# Design review: a nanobody against PilT

A helix-borne phenylalanine lies at the heart of this site on the twitching motility protein PilT from Cyanophyceae, amid a surface made of two helical stretches and their adjoining loops.

Target sequence: MYILNTDILLDVLKGNKQAIAWFSTLTEVPMITYTVFQELMEIVRNQEQVHQMFQFIAPLPIIWPTREESAKASAYYPQCLSYGLGSIDAEIAVCAIERSATLCTLNVKKYQVIPNLKVIKPYGRSVKEKTA

Starting nanobody: QVQLQESGGGLVQAGGSLRLSCAASGSISSSYITTWYRQAPGKQREWVATMLGGGTTYYASSVEGRFTLSRDNAKNTVYLQMNSLKPEDTAVYYCNLLDRYGIYWGQGTQVTVSS

Computed backbone of the complex, before any changes:
């Protein structure tokens, strides 16, 4: 099971060909967390963009943290701070670990310090590409 | 149960055109993502084009400007219009469809472009 971080979804939306090619190879429907959904909705600026975003996200199941997962994320946040990570990162990590899921992101280095979290970088960008 | 069927393949001379169809039978969600890919003998499967749920389309560099995706939501059918065909476009073309409940695959349709 894959959980897609915001950077992967933004690359697909922007038409990054490596991201779309990788996304098109999936054999299971990938998931996003509610936090990723919120981040995507914060970038839309008009009703046309809202409609396009909803239509893109609609086939992607959204993980709503359980009460237990939210409590674990809150308890884990101080340790995430020591790694230089925020509360959003703690929530995404707990959601992925509790489901034995693999987090997909371009920034594997950011998350590989988290114990028991499976993280992959599903595609690369050229040296001249900007990071998300 | 959802079934995908590709059609519209065949033999065409270089420079010619074909229109492929990918029709879904059964119940799919109202928003879905459709991808075309192709596989030539002895080669790895290659991404060709994707239409996102909102209708935005993206194309592999090898086909951009020559291929066009379109969709008829009333028929649950996606079309791939292939123009200016080249011998290197010869392959079996597959579609898949991703909706909220699953990823569905067609059986493929052969496209052969003669020089």
């Amino acid at each position: 099971m894959y959980i897609l971080n915001t950077d992967i979804l933004l690359d697909v939306l922007k038409g990054n060909k490596q991201a779309i090619a990788w996304f098109s190879t999936l054999t299971e429907v990938p998931m996003i967390t509610y936090t990723v959904f919120q981040e995507l909705m914060e970038i839309v600026r008009n009703q046309e963009q809202v409609h396009q975003m909803f239509q893109f996200i609609a086939p992607l199941p959204i993980i709503w943290p359980t009460r237990e997962e939210s409590a674990k994320a809150s308890a884990y946040y101080p340790q995430c701070l020591s790694y230089g990570l925020g509360s959003i990162d703690a929530e995404i990590a707990v959601c992925a670990i509790e489901r034995s899921a693999t987090l997909c992101t371009l920034n594997v280095k950011k998350y590989q310090v988290i114990p028991n979290l499976k993280v992959i970088k599903p595609y690369g960008r050229s040296v001249k590409e900007k990071t998300a | 149960q959802v079934q995908l069927q590709e059609s519209g393949g065949g033999l065409v001379q270089a420079g010619g055109s074909l229109r492929l169809s990918c029709a879904a039978s059964g119940s799919i969600s109202s928003s879905y993502i459709t991808t075309w890919y192709r596989q030539a003998p002895g080669k790895q499967r290659e991404w060709v084009a994707t239409m996102l749920g909102g209708g935005t389309t993206y194309y592999a560099s090898s086909v951009e400007g020559r291929f066009t995706l379109s969709r008829d939501n009333a028929k649950n059918t996606v079309y791939l219009q292939m123009n200016s065909l080249k011998p290197e476009d010869t392959a079996v073309y597959y579609c898949n469809l991703l909706d909220r409940y699953g990823i569905y695959w067609g059986q493929g349709t052969q496209v052969t472009v003669s020089s």

Every structure and every shift in binding described here comes from computation, not experiment. Residues are numbered sequentially along each chain, without an antibody numbering scheme.

That phenylalanine, target Phe23, starts out against the binder's Ile33 in CDR1 and Leu98 in CDR3. CDR2 and the framework cover the target from Val12 to Ser24, while CDR3 also reaches the loops around target Val29 and Pro59. Each candidate is made from the baseline, the best design up to that point, and compared with it.

## I103T

The CDR3 mutation I103T is predicted to weaken binding greatly. The binder's Ile103 lies along the target loop of Leu26, Thr27, Glu28 and Val29, and with threonine the nanobody cannot be placed reliably. Threonine keeps the branched shape but is shorter and more polar, so it probably covers the loop poorly. Ile103 stays.

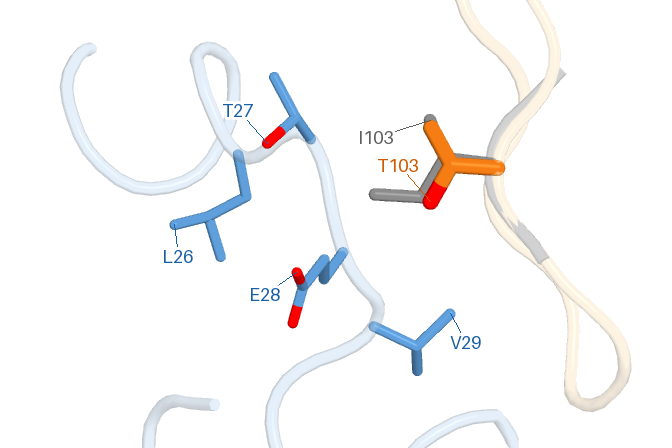
I103T is overlaid on the baseline pose beside target Leu26 to Val29, with the old side chain gray, the new one orange and target residues blue. Each close-up shows one of several predicted models, with close polar atoms joined by dashes; a bond that most other predictions lack is treated as absent in the text.

## G53H and L98I

Together, G53H in CDR2 and L98I in CDR3 are expected to hurt badly. In the baseline, Gly53 only grazes target Gln55, whereas Leu98 rests against target Phe23, Val29 and Pro59. The candidate gives no dependable complex. Histidine may crowd the helix, or isoleucine's earlier branch may spoil the hydrophobic fit, but the effects cannot be separated. Neither is kept.

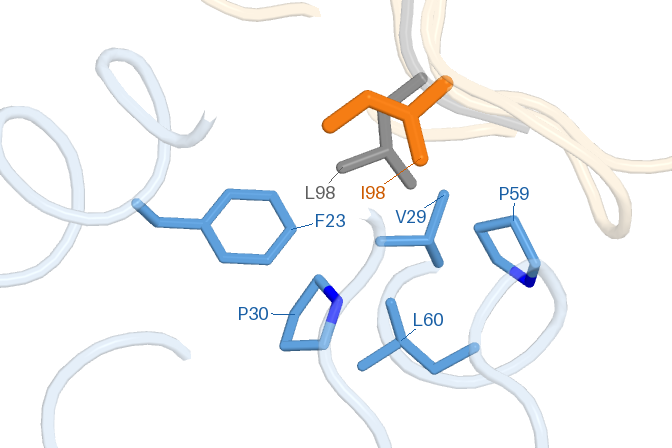
L98I is shown with target Phe23, Val29, Pro30, Pro59 and Leu60.

## Y58D

Y58D, in CDR2, is predicted to impair binding severely and is dropped. The binder's Tyr58 hydrogen-bonds to the backbone of target Leu13 and lies across Lys14, Gly15 and Ile20. With aspartate, the binding geometry becomes uncertain. Although target lysines are nearby, a short carboxylate likely cannot replace the ring's surface or the hydroxyl's reach.

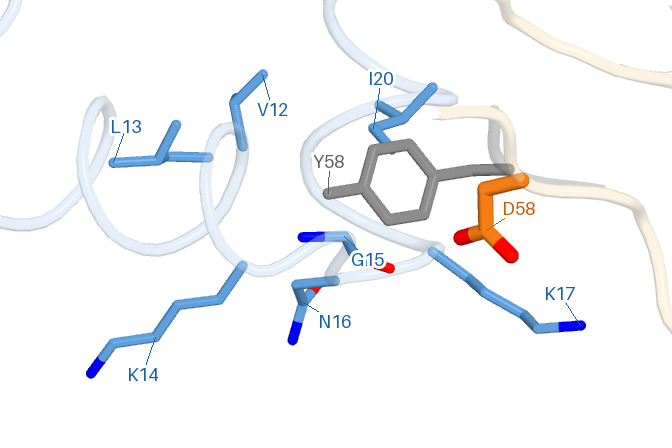
Y58D is shown with target Val12 to Lys17 and Ile20.

## T50Y

A large loss of binding is predicted for T50Y in CDR2. Thr50 touches target Ile20 and hydrogen-bonds to target Ser24, while the tyrosine candidate settles into no trustworthy arrangement. A long, rigid ring plausibly fits badly where a small hydroxyl side chain meets the helix. The baseline stands.

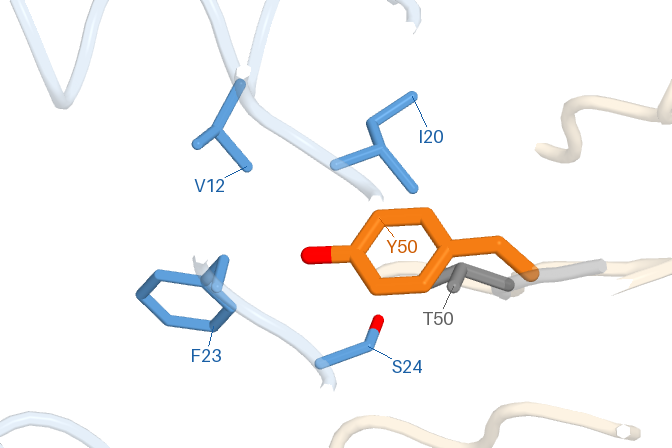
T50Y appears beside target Val12, Ile20, Phe23 and Ser24.

## T50W

T50W is predicted to weaken binding. Tryptophan keeps the contact with target Ile20 and reaches Val12, Phe23 and Phe56, but gives up the Ser24 hydrogen bond. Elsewhere, binder Ser31 loses its hydrogen bonds to target Gln55, and binder Thr35 no longer presses against Ser24. The added hydrophobic contact seems to come at the cost of the surrounding fit, and Thr50 remains.

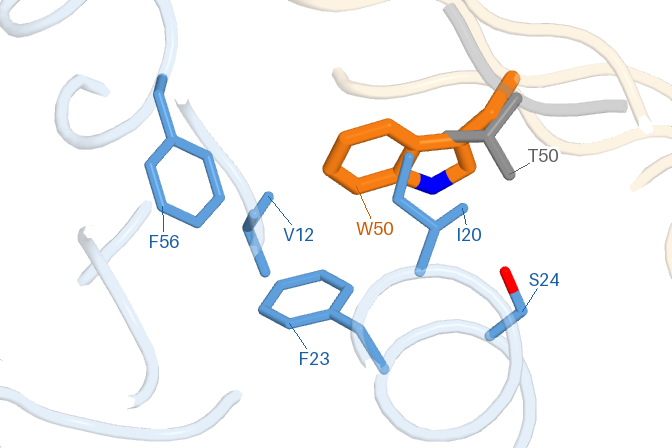
T50W appears among target Val12, Ile20, Phe23, Ser24 and Phe56.

## I103S

Back in CDR3, I103S is expected to hurt greatly and is set aside. No reliable complex emerges. Serine has even less hydrocarbon than threonine to offer target Leu26 through Val29, which supports the inference that this loop needs a nonpolar partner.

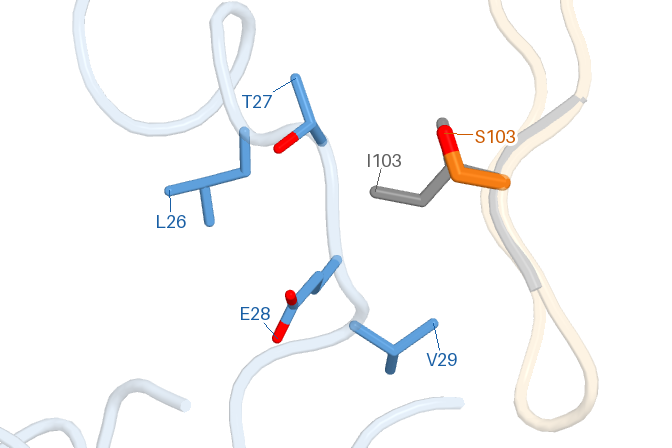
I103S is overlaid on the baseline pose next to target Leu26 to Val29.

## G53P

The CDR2 mutation G53P is predicted to improve binding. Where glycine hardly reached target Gln55, proline sits against Gln55, Phe56 and Pro59. Its ring adds compact nonpolar surface and may also stiffen CDR2. This apparently outweighs the loss of binder Ser31's hydrogen bonds to Gln55 and of binder Ile33's contact with Phe56. The candidate becomes the baseline.

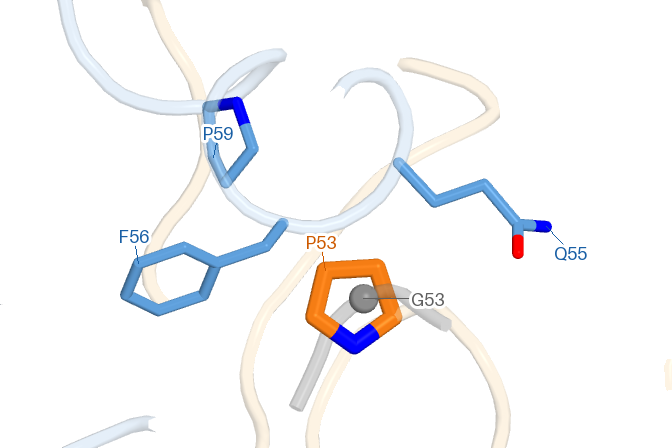
G53P is shown with target Gln55, Phe56 and Pro59.

## I103T again

On the baseline carrying Pro53, I103T is still predicted to impair binding severely. Isoleucine's contacts with target Leu26 through Val29 again give way to an uncertain complex. The gain in CDR2 does not appear to make this CDR3 contact dispensable, and Ile103 is retained.

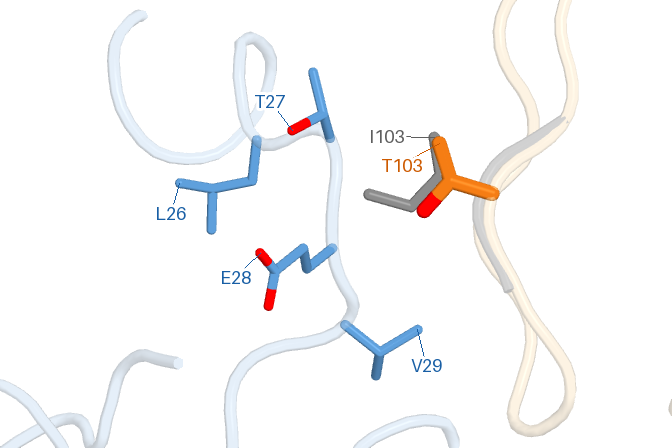
I103T appears beside target Leu26, Thr27, Glu28 and Val29.

## I33L

In CDR1, I33L is predicted to weaken binding sharply and is discarded. Ile33 now touches target Phe23 and Pro59, and the leucine candidate cannot be positioned with confidence. The two side chains share size and hydrophobicity, so shape may matter, but the contacts do not explain so large a loss.

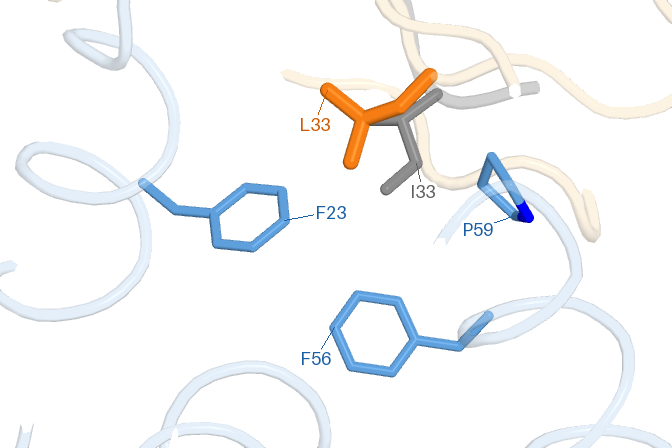
I33L is shown with target Phe23, Phe56 and Pro59.

## Y58D and R100V

Pairing Y58D with the CDR3 mutation R100V is expected to hurt badly. In this baseline, Tyr58 bonds to the backbone of target Leu13 and covers Gly15 and Ile20, while binder Arg100 bonds to the backbone of target Ala58 and leans on Pro59. The pair yields no credible placement and is dropped. Y58D was already very damaging alone, so this says little about valine.

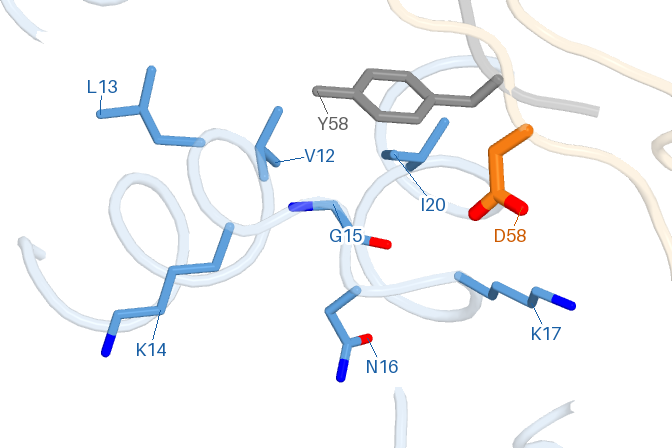
Y58D appears beside target Val12 to Lys17 and Ile20.

## G54N

G54N, in CDR2, is predicted to impair binding greatly. Gly54 only brushes target Gln55, so there is little direct contact to lose, yet the asparagine candidate has no well-defined binding mode. The contacts leave this unexplained, and the baseline is unchanged.

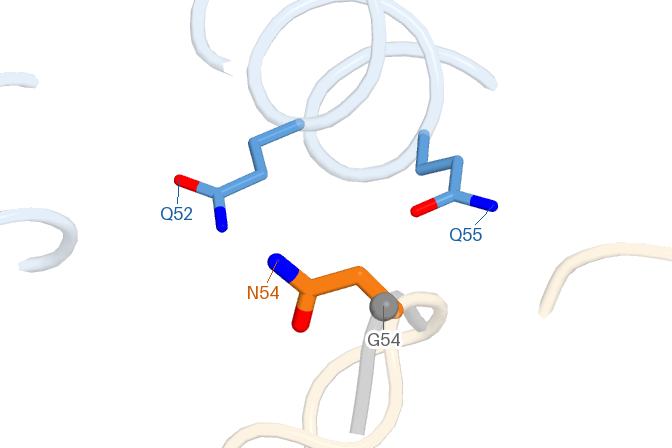
G54N is shown with target Gln52 and Gln55.

## T50Y again

With Pro53 present, T50Y is again predicted to weaken binding greatly. In this baseline Thr50 touches target Ile20 without the Ser24 hydrogen bond, and tyrosine extends the contact to target Val12 and Phe23. Loss of that bond therefore cannot be the whole explanation. An aromatic ring probably sits awkwardly here, though size alone does not account for it, since the larger tryptophan cost less. Thr50 stays.

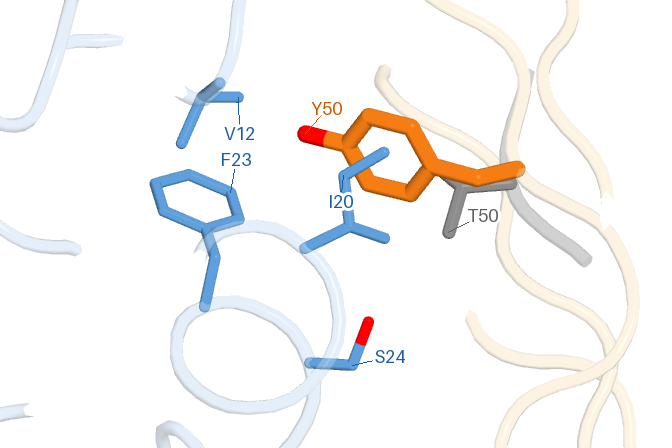
T50Y is shown among target Val12, Ile20, Phe23 and Ser24.

## Y59H

The CDR2 mutation Y59H is predicted to leave binding about the same. Tyrosine and histidine both hydrogen-bond to target Lys17 through their own backbone, which likely explains why the swap matters so little. The baseline keeps Tyr59.

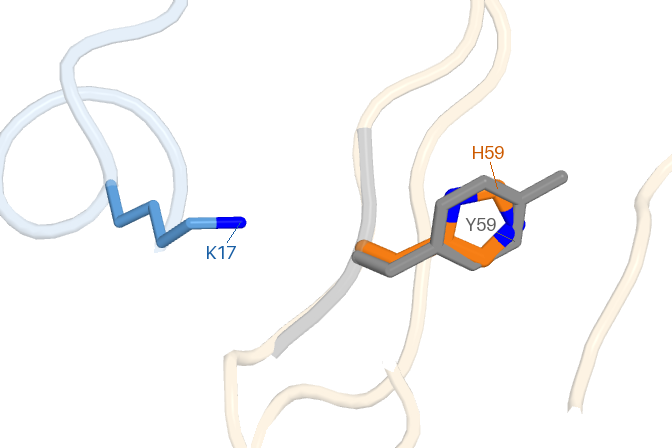
Y59H appears next to target Lys17.

## G54T and R100I

Combined, G54T and R100I are predicted to strengthen binding. Thr54 rests on target Gln52, where glycine only skimmed Gln55. Ile100 gives up arginine's bond to the backbone of target Ala58, but forms a backbone-to-backbone hydrogen bond with target Pro59 and lies against both Pro59 and Pro61. An aliphatic side chain should suit those proline rings, although neither mutation can be credited alone. Both enter the baseline.

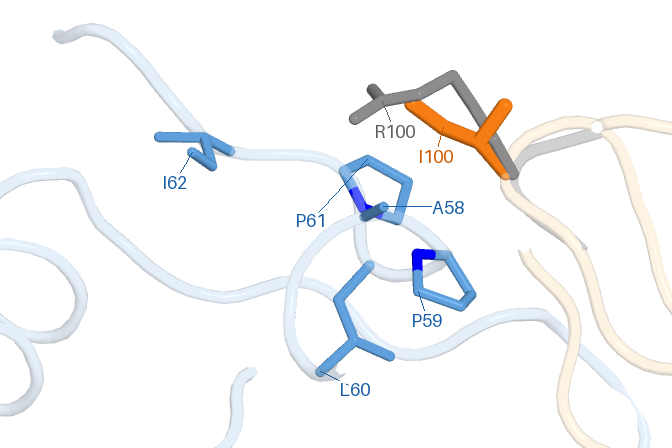
R100I is shown along target Ala58 to Ile62.

## I33F

I33F is predicted to improve binding greatly. By now Ile33 touches only target Phe23, whereas phenylalanine reaches Phe23, Phe56, Pro59 and Leu60. The ring appears to fill a hydrophobic hollow between the two helical stretches that neither isoleucine nor leucine fills well. Binder Thr35 and Thr50 also regain their hydrogen bonds to target Ser24, and binder Leu52 meets target Leu13, suggesting that the whole face seats better. Phe33 is carried forward.

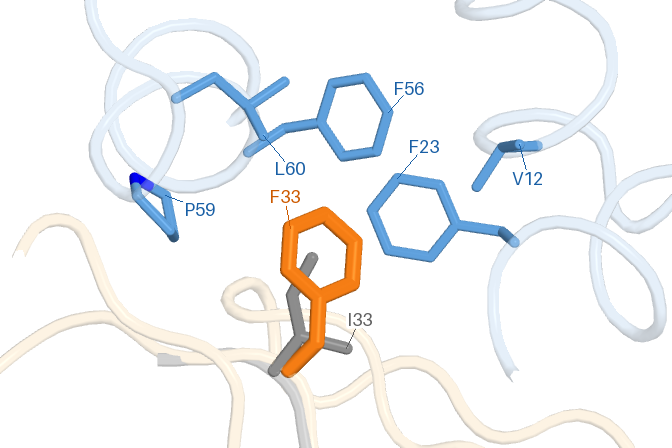
I33F appears among target Val12, Phe23, Phe56, Pro59 and Leu60.

## F33W and I103Y

The candidate with F33W and I103Y is predicted to impair binding severely. Trp33 keeps target Phe23, Phe56 and Pro59 but trades Leu60 for Val12. Tyr103 stays on target Leu26 through Glu28 and bonds to the Phe23 backbone, but loses Val29. Binder Leu52 and Tyr58 also part from target Leu13 and Lys14, respectively. The extra bulk may shift the nanobody, though the blame cannot be divided. Neither mutation is adopted.

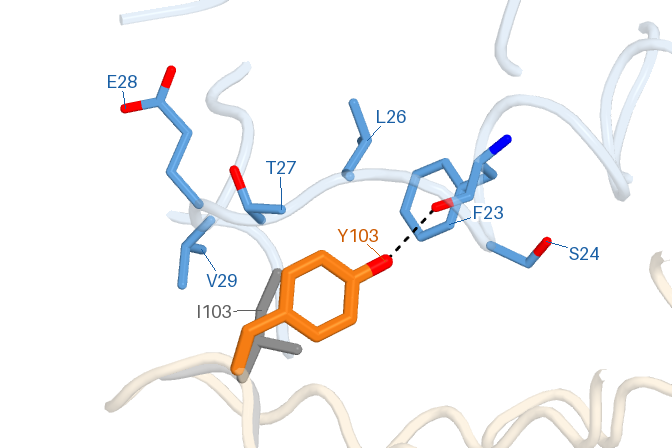
I103Y is shown with target Phe23, Ser24 and Leu26 to Val29.

## L98Y

In CDR3, L98Y is expected to hurt. Leu98 contacts target Phe23 and Val29, and tyrosine keeps both while adding Pro30 and Leu60. The contacts alone do not explain the loss, though a larger ring with a polar hydroxyl may be hard to bury in so nonpolar a spot. Leu98 remains.

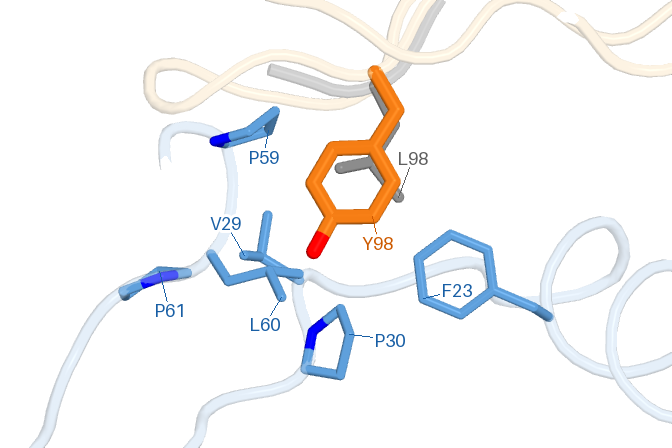
L98Y appears among target Phe23, Val29, Pro30 and Pro59 to Pro61.

## The resulting design

The best design carries I33F, G53P, G54T and R100I. It is predicted to bind far better than the starting nanobody, and its interface is modelled with confidence.

Final sequence: QVQLQESGGGLVQAGGSLRLSCAASGSISSSYFTTWYRQAPGKQREWVATMLPTGTTYYASSVEGRFTLSRDNAKNTVYLQMNSLKPEDTAVYYCNLLDIYGIYWGQGTQVTVSS

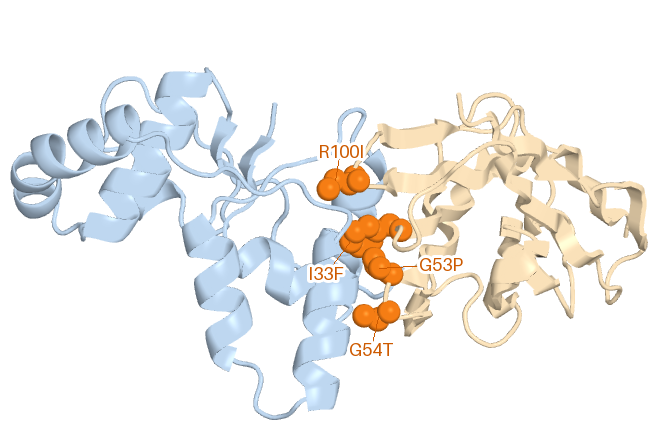
The whole final complex is shown with the target pale blue, the binder pale orange and the side chains from I33F, G53P, G54T and R100I as orange spheres.

## What PilT wants from a binder

The predictions favor close hydrophobic coverage of target Phe23, Phe56, Pro59 and Leu60. Phenylalanine at binder position 33 gives the clearest gain, with proline at 53 and leucine at 98 flanking it. Thr54 and Ile100, favored as a pair, extend the binder's reach to target Gln52 and Pro61, while binder Ile103 covers the target loop from Leu26 to Val29.

Across the rest of the site, the models favor a small hydroxyl side chain at binder position 50, facing target Ser24, and tyrosine at 58, against the target's Leu13 backbone. Binder Thr35, Trp47 and Glu64, the last in a salt bridge with target Lys17, also make contact but are untested. Binder position 59 interacts through its backbone and tolerates histidine.

The predictions argue against aromatic rings at binder position 50, tyrosine at 98, small polar residues at 103, aspartate at 58, asparagine at 54 and leucine at 33. A side chain that touches more of PilT is not always expected to help, and the largest predicted gain comes where added bulk fills the central hollow while the neighboring contacts hold.